# Mutating a minibinder against an archaeal MogA/MoaB protein

The surface this binder covers mixes aromatic side chains with acidic ones, spread over helices, loops and a little strand. It belongs to the target, an archaeal molybdenum cofactor biosynthesis protein of the MogA/MoaB family.

Target sequence: MSSETTEAHKKGSPGKVRIAVITISDSKYAYHWTGKKGVENEDVSGRKIISMIEEAGHELAYYTIVPDHGGMILEAVDHISEESSPDAIITTGGTGLGPRDVTIETLEPLFEKVITGFGEVFRAESAREIGHATMLSRATAGVYRGVVVFCLPGSPNACETGTKLILEEISHIIKHLRE

Starting binder, 71 residues: MERERRLQAKLAAAHFVYLIERLGDVEAAVREFNEGYPDPLSEEDEEEVARAAREDVEEAKRLLERILAEA

Predicted starting complex, target first:
Amino acid sequence: MSSETTEAHKKGSPGKVRIAVITISDSKYAYHWTGKKGVENEDVSGRKIISMIEEAGHELAYYTIVPDHGGMILEAVDHISEESSPDAIITTGGTGLGPRDVTIETLEPLFEKVITGFGEVFRAESAREIGHATMLSRATAGVYRGVVVFCLPGSPNACETGTKLILEEISHIIKHLRE
Amino acid sequence: MERERRLQAKLAAAHFVYLIERLGDVEAAVREFNEGYPDPLSEEDEEEVARAAREDVEEAKRLLERILAEA
Repeated sequence: MSSETTEAHKKGSPGKVRIAVITISDSKYAYHWTGKKGVENEDVSGRKIISMIEEAGHELAYYTIVPDHGGMILEAVDHISEESSPDAIITTGGTGLGPRDVTIETLEPLFEKVITGFGEVFRAESAREIGHATMLSRATAGVYRGVVVFCLPGSPNACETGTKLILEEISHIIKHLRE
Repeated sequence: MERERRLQAKLAAAHFVYLIERLGDVEAAVREFNEGYPDPLSEEDEEEVARAAREDVEEAKRLLERILAEA
């Protein structure tokens, strides 16, 4: 790159990325909309992700909580993409093996391109912390309508591991997305 | 500001449709929506949204979105 474009590149570069966060949890959703229905009142994982985004010098584009419901998950992703125009969306929750775990099943079929390496790297890093239990750690990422979507498990530890990996590579990923 | 208000309105309208689906009762959905939403609907707006929802849930969703975006 020429020195002439360095200033414009830095100003418009993906070094400062706009990231939205969606927490997917029936109990946390019930607390936020109907008050005291859930036993889990604090969105520890969502707040951790937000804190890490801001500490890395990036911008929180939007934050919301939705239930473990495919329609609501998709509504949130679509509307956030349209109205907030984030570079990326990080979801947490709904990736387990239970009947209410529908995040990956809802979003992954809609990805224009799946970043298959994300799940692989996530599990490799997670294995250093939890060993073979990481085989249950379902995580994925992909491109949807010009936005990179990362789907993480709901536990605070998984969110920390996944968000760290995302933030280490996000500027590079967004650069490739924009070309 | 304006974009964030539109987004909040769209998500709130989607939430209302979800409540109708889960509760199976328009009046119960309106009541639960108003209990949870920061700026409850006026009585006139409640009746208008409920009436629309009994006839066409998608019409009610659009109506609610407009009401909330203008508030």

The binder's first helix lies across target residues Tyr62, His79 and Glu83 at one end and Tyr29, Trp33 and His69 at the other. None of these binders has been made or tested, so all structures and binding effects are predictions. Each variant is built on the current lead, the best design so far, and compared with it. Mutations always refer to the binder.

## H15V

Is H15V bad news for binding? Yes, predicted binding suffers badly. His15, in the binder's first helix, hydrogen-bonds to target Tyr29 and rests against both Tyr29 and Trp33. With valine, no reliable bound arrangement emerges. The shorter side chain may be unable to fill the space beside these rings.

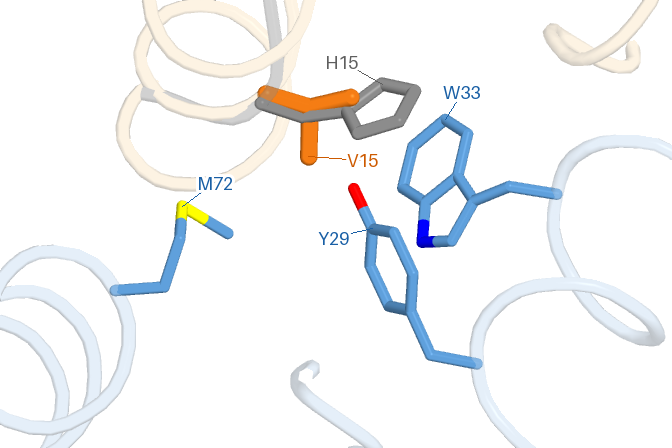
H15V overlaid on the lead's pose near target Tyr29, Trp33 and Met72, with the old side chain gray, the new one orange and target residues blue. These views use one predicted model apiece and draw its polar contacts as dashes; the text counts only contacts that most of the models share.

## A14L

Does A14L compromise binding relative to the current lead? Yes, severely, according to the prediction. Binder Ala14 sits against target Glu75, whereas the leucine variant has no convincing placement. An alanine that already touches the target probably leaves little room for a branched side chain.

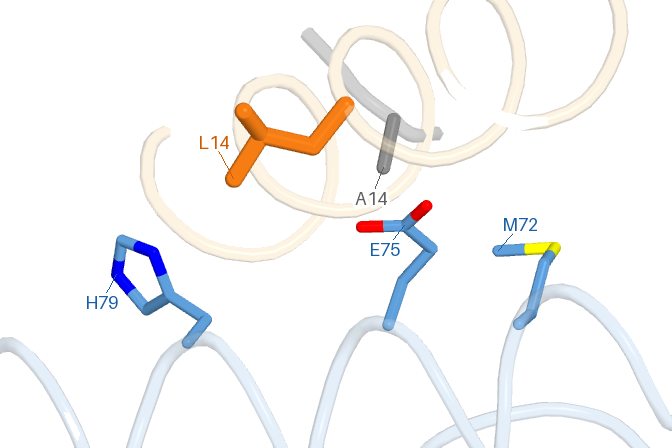
A14L beside target Met72, Glu75 and His79.

## K61E

With K61E, is binding tightened or loosened? Loosened greatly, by the look of the model. Lys61, in the binder's fourth helix, forms a salt bridge with target Glu75. The variant's docking is uncertain, plausibly because reversing the charge turns attraction into repulsion.

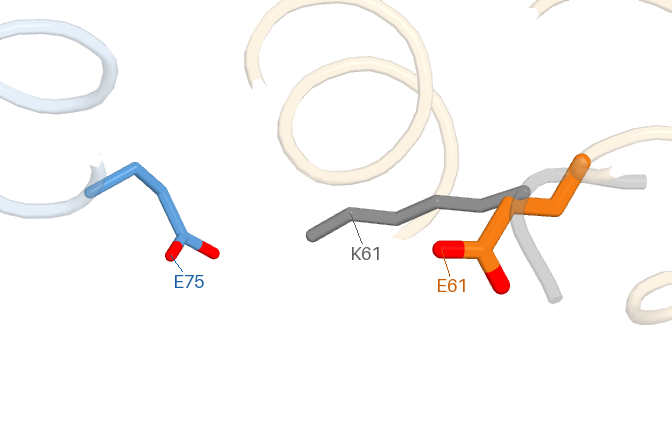
K61E beside target Glu75.

## K10Y/A12G/K61P

Would K10Y/A12G/K61P strengthen the binder's grip? No, the predicted grip is far weaker. In the lead, Lys10 lies against target His79 and Glu83, Lys61 pairs with Glu75, and Ala12 has no lasting contact. The variant finds no dependable pose. It removes positive charge facing an acidic surface and puts glycine and proline into helices, so the blame cannot be assigned to one mutation.

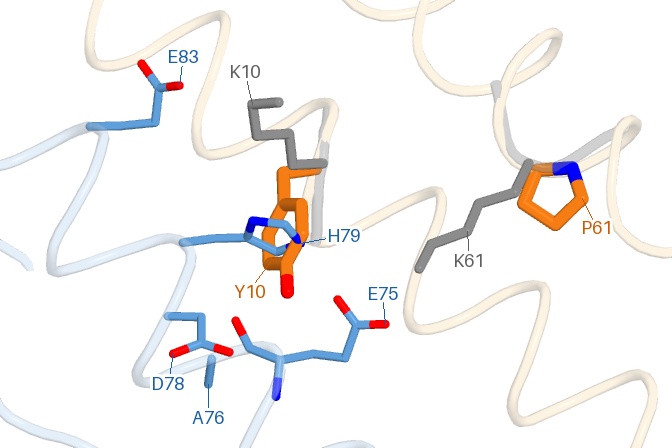
K10Y and K61P overlaid on the lead's pose near target Glu75, His79 and Glu83.

## Y18T

Is Y18T bad news for binding? Yes, computed binding falls steeply. Tyr18, in the binder's first helix, spreads its ring across target Tyr29, Pro67, His69 and Met72. Threonine is probably too small to span that patch, and the modelled complex becomes unreliable.

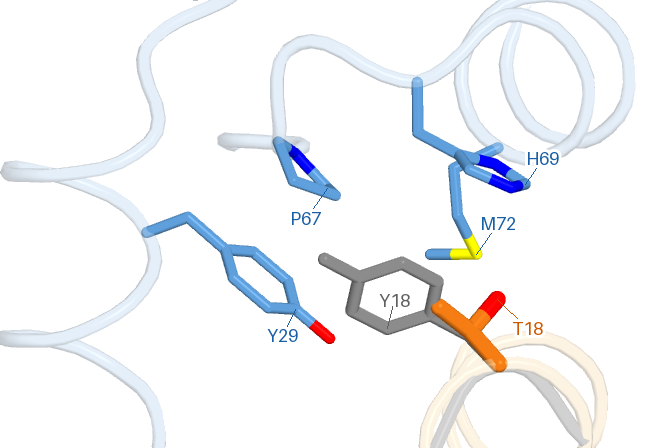
Y18T overlaid on the lead's pose near target Tyr29, Pro67, His69 and Met72.

## A52V

Does A52V compromise binding? No, it is a predicted improvement, and this variant becomes the current lead. Position 52, in the binder's third helix, makes no steady target contact as either residue. Elsewhere, binder Ala12 now meets target Trp33, and Ala14 meets Met72. Valine may adjust the binder's own packing and so seat the first helix better, though the contacts do not establish this.

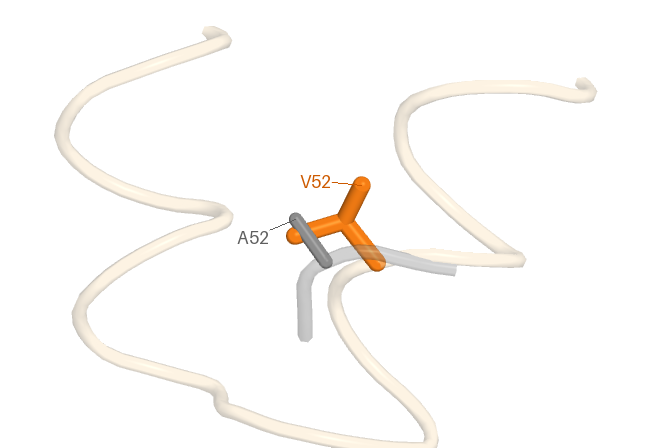
A52V, with no target residue close enough to be drawn.

## H15V with Val52 in place

On this new lead, is binding tightened or loosened by H15V? Sharply loosened, the prediction suggests. Binder His15 still hydrogen-bonds to target Tyr29 and touches Trp33, and substituting valine again leaves the pose unresolved. Val52 evidently does not compensate for the smaller side chain.

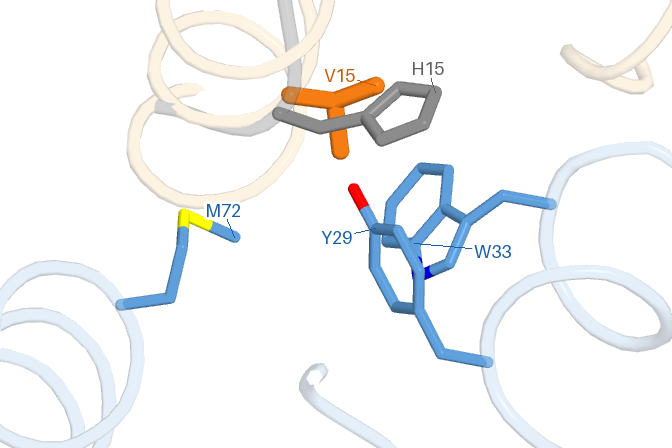
H15V overlaid on the Val52 lead's pose near target Tyr29, Trp33 and Met72.

## A12G/A14K/H15V

Would A12G/A14K/H15V strengthen the grip? No, it is expected to weaken it drastically. In the lead, Ala12 touches target Trp33, Ala14 touches Met72 and Glu75, and His15 engages Tyr29 and Trp33. The variant has no trustworthy pose. Lysine could in principle pair with Glu75, but H15V is already very damaging alone, so this says little about the other mutations.

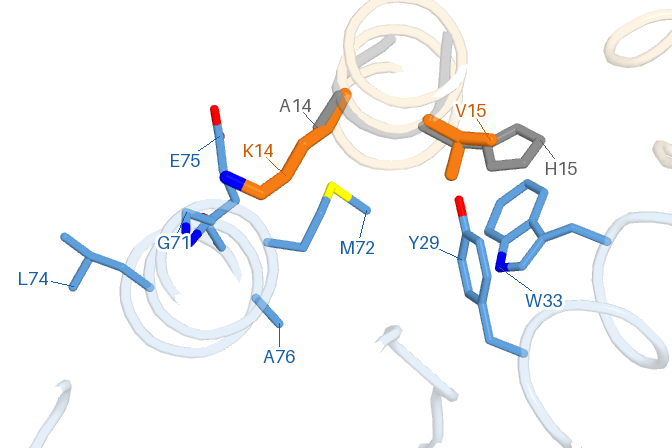
A14K and H15V overlaid on the lead's pose near target Tyr29, Trp33, Met72 and Glu75.

## L7I/Y37F/K61F

Is L7I/Y37F/K61F bad news for binding? Yes, modelled binding suffers heavily. Binder Leu7 nestles among target Tyr62, His79, Ile80 and Glu83, the loop residue Tyr37 leans on Trp33, and Lys61 pairs with Glu75. The variant cannot be placed with confidence. Two substitutions look conservative, making the removal of Lys61's charge a suspect, but none is isolated here.

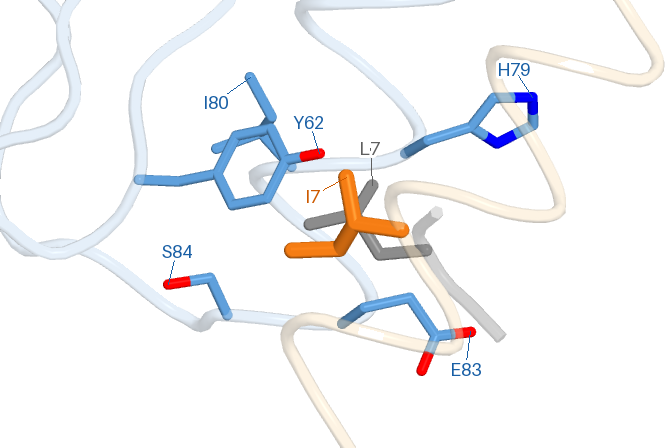
L7I among target Tyr62, His79, Ile80, Glu83 and Ser84.

## E35K

Does E35K compromise binding? Yes, the predicted loss is large. Glu35, in the binder's second helix, only grazes target Lys36, yet the lysine variant has no settled pose. Repulsion between the lysines is possible, but so faint a contact hardly explains the size of the effect.

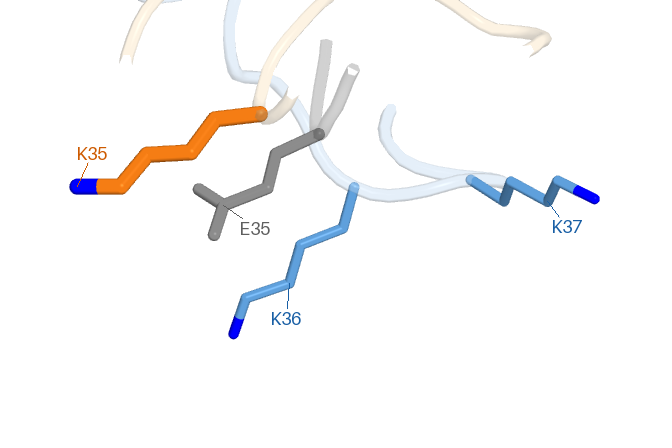
E35K near target Lys36 and Lys37.

## Y37R

With Y37R, is binding tightened or loosened? Tightened, going by the model, and the variant takes over as the current lead. Binder Tyr37 rests on target Trp33, while arginine in this loop holds no steady contact. Meanwhile, binder Lys10 gains a salt bridge with target Glu82. The tyrosine contact appears dispensable, and the benefit may be indirect.

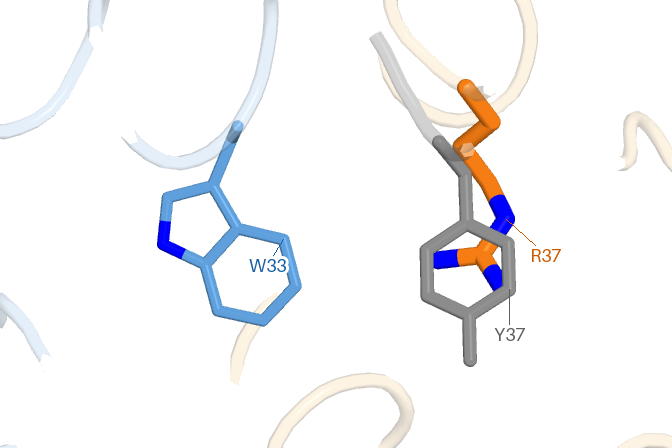
Y37R near target Trp33.

## E2S/Q8E/P38E

Would E2S/Q8E/P38E strengthen the grip? Yes, predicted binding strengthens, and all three mutations join the current lead. At position 8, in the first helix, glutamate keeps glutamine's packing against target Tyr62 and adds a hydrogen bond to it. A carboxylate is a good partner for a tyrosine hydroxyl, which makes this a plausible contributor. Loop positions 2 and 38 have no sustained target contact before or after, but their share of the gain cannot be separated.

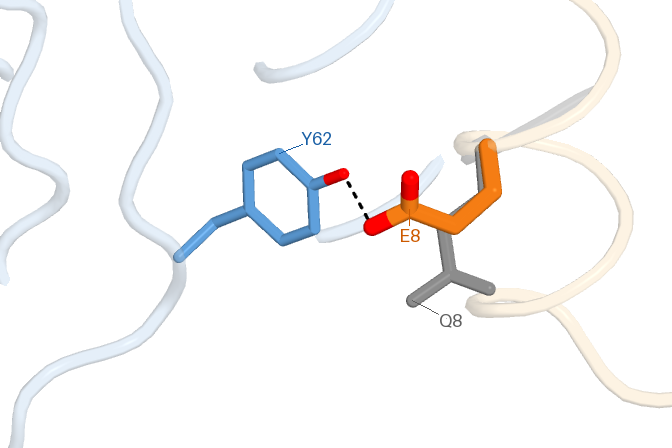
Q8E beside target Tyr62.

## L7F

Is L7F bad news for binding? Yes, computed binding drops a long way. Binder Leu7 fits between target Tyr62, His79, Ile80 and Glu83, and phenylalanine leaves no credible docking. Both side chains are hydrophobic, so the likely problem is shape: the broad, rigid ring may not fit this recess.

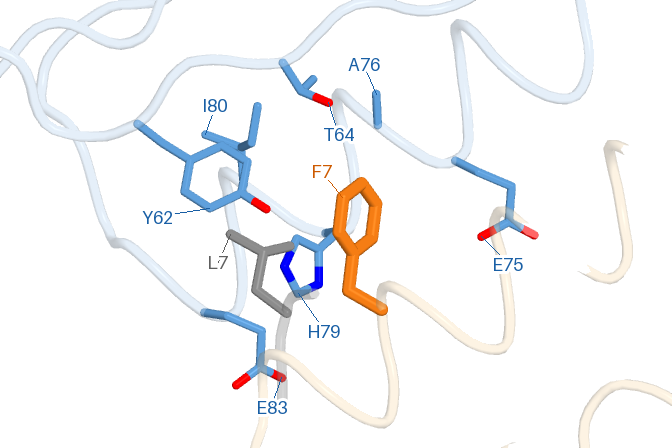
L7F among target Tyr62, His79, Ile80 and Glu83.

## A14W

Does A14W compromise binding? Yes, by a wide predicted margin. Tryptophan keeps alanine's contacts with target Met72 and Glu75 and also reaches His69 and Gly71. Farther along the helix, however, binder Leu7 loses Ile80 and Glu83, and Lys10 trades its salt bridge with Glu83 for one with Glu75. The bulky ring seems to shift the helix, gaining local contact at the expense of the wider fit.

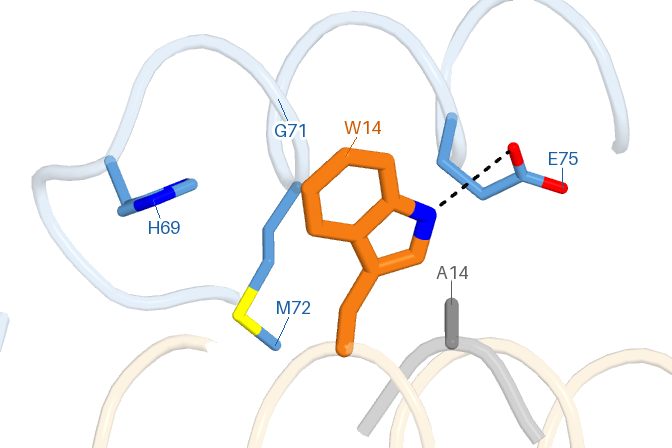
A14W beside target His69, Gly71, Met72 and Glu75.

## H15I

With H15I, is binding tightened or loosened? Seemingly neither: the prediction is about level, and the lead keeps His15. Isoleucine gives up the hydrogen bond to target Tyr29 but still packs against Tyr29 and Trp33, and adds Met72. Binder Glu32 also gains a salt bridge with target Lys36, and Arg37 a hydrogen bond to Trp33's backbone. The histidine's hydrogen bond thus looks replaceable. Isoleucine's extra reach may explain why it fares better than valine, although valine was tried on earlier leads.

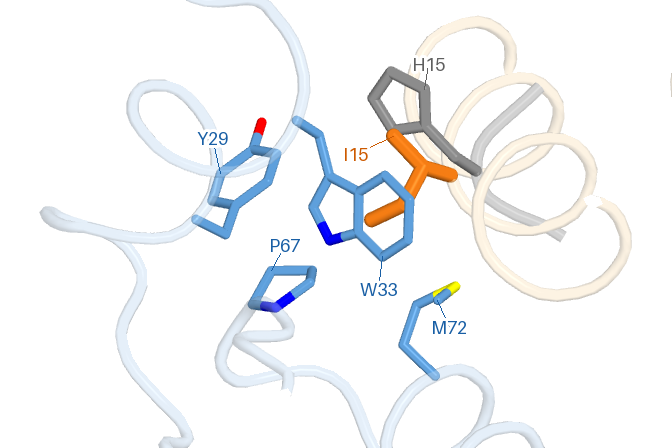
H15I beside target Tyr29, Trp33, Pro67 and Met72.

## Y18L

Would Y18L strengthen the grip? No, the modelled grip weakens greatly. Leucine retains target Pro67 and His69 but loses tyrosine's contacts with Tyr29 and Met72. Binder Leu11 also parts from Tyr62 and His79, and Lys10 loses its salt bridge with Glu83. As with threonine, a smaller side chain seems unable to cover the patch, with effects that spread along the helix.

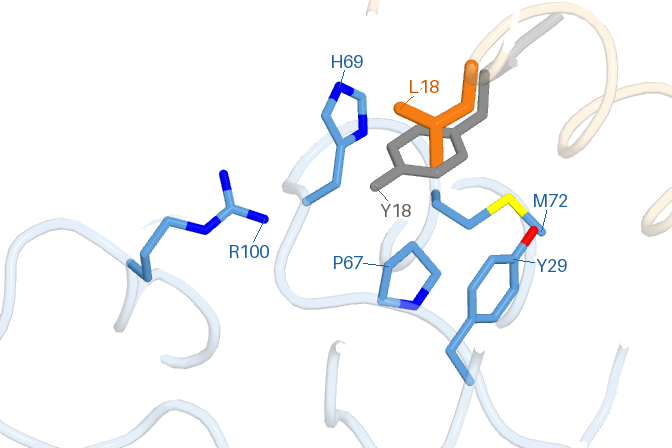
Y18L near target Tyr29, Pro67, His69 and Met72.

## L7I/E8F/E21Y

Is L7I/E8F/E21Y bad news for binding? Yes, predicted binding suffers, though less than in the other losses. Binder Ile7 exchanges target His79 for Ser84. Phe8 packs on Trp33 instead of Tyr62, which it now hydrogen-bonds through the backbone. Tyr21 merely brushes His69, losing glutamate's hydrogen bond.

Elsewhere, binder Glu4 meets Tyr62, Leu11 moves from Tyr62 to Glu75, and Arg3 comes near the like-charged target Arg18. Altered polar contacts and shifted packing may both matter, and no single mutation can be blamed.

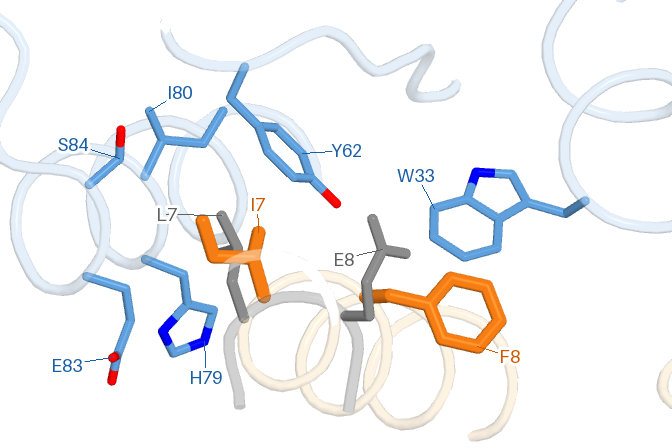
L7I and E8F near target Trp33, Tyr62, His79, Ile80, Glu83 and Ser84.

## E8R/A14L/Y18M

Does E8R/A14L/Y18M compromise binding? Yes, the computed decline is severe. The lead's Glu8 hydrogen-bonds to target Tyr62, Ala14 sits against Met72 and Glu75, and Tyr18 covers the patch around Pro67. The variant yields no believable pose. A14L alone was very harmful on the starting design and may be enough here, leaving the effects of arginine and methionine unknown.

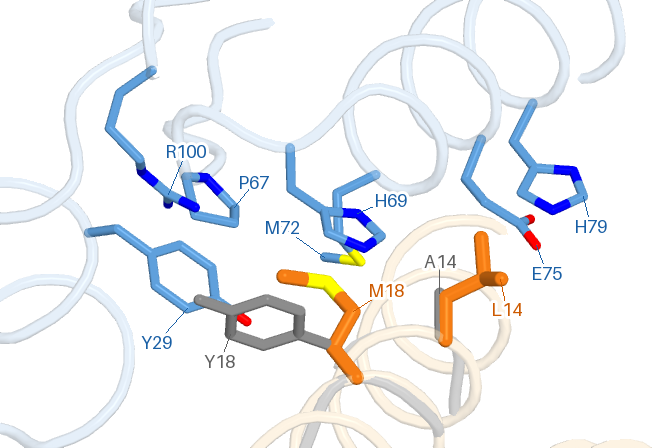
A14L and Y18M overlaid on the lead's pose near target Tyr29, Pro67, His69, Met72 and Glu75.

## The final design

The best design carries E2S/Q8E/Y37R/P38E/A52V. It is predicted to bind far better than the starting binder, with a confidently modelled interface.

Final sequence: MSRERRLEAKLAAAHFVYLIERLGDVEAAVREFNEGREDPLSEEDEEEVARVAREDVEEAKRLLERILAEA

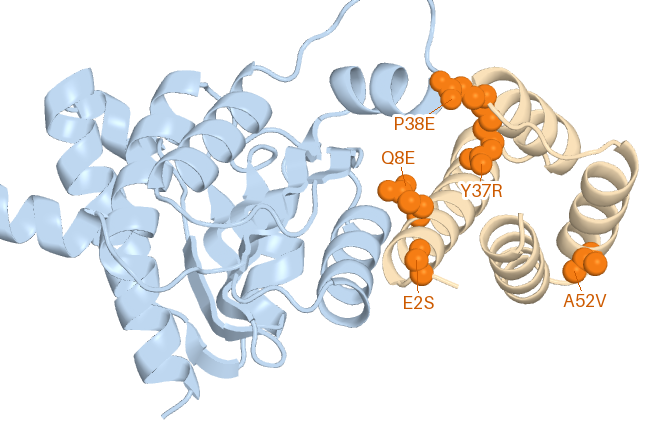
The final complex, with the target pale blue, the binder pale orange and side chains that differ from the start shown as orange spheres.

## What this target wants

The predictions favor a closely seated first helix. At one end, binder Leu7 and Leu11 supply aliphatic packing around target Tyr62 and His79. At the other, Tyr18 provides a broad ring over Tyr29, Pro67, His69 and Met72. Between them, position 14 does best as a small alanine, while position 15 needs enough reach to pack against Tyr29 and Trp33, as histidine or isoleucine does.

Around this core, the favored design sets positive side chains against target acids: Arg6 and Lys10 with Glu83, and Lys61 with Glu75. Binder Glu8 and Glu21 hydrogen-bond to target Tyr62 and His69, though neither is varied alone. Val52 and Arg37 also improve predicted binding despite making no steady target contact in the final design.

The predictions argue against phenylalanine at position 7, bulk at 14, valine at 15, smaller replacements for Tyr18, and charge reversal at 35 or 61. They favor preserving the fit of the whole helix over adding contacts at any one spot.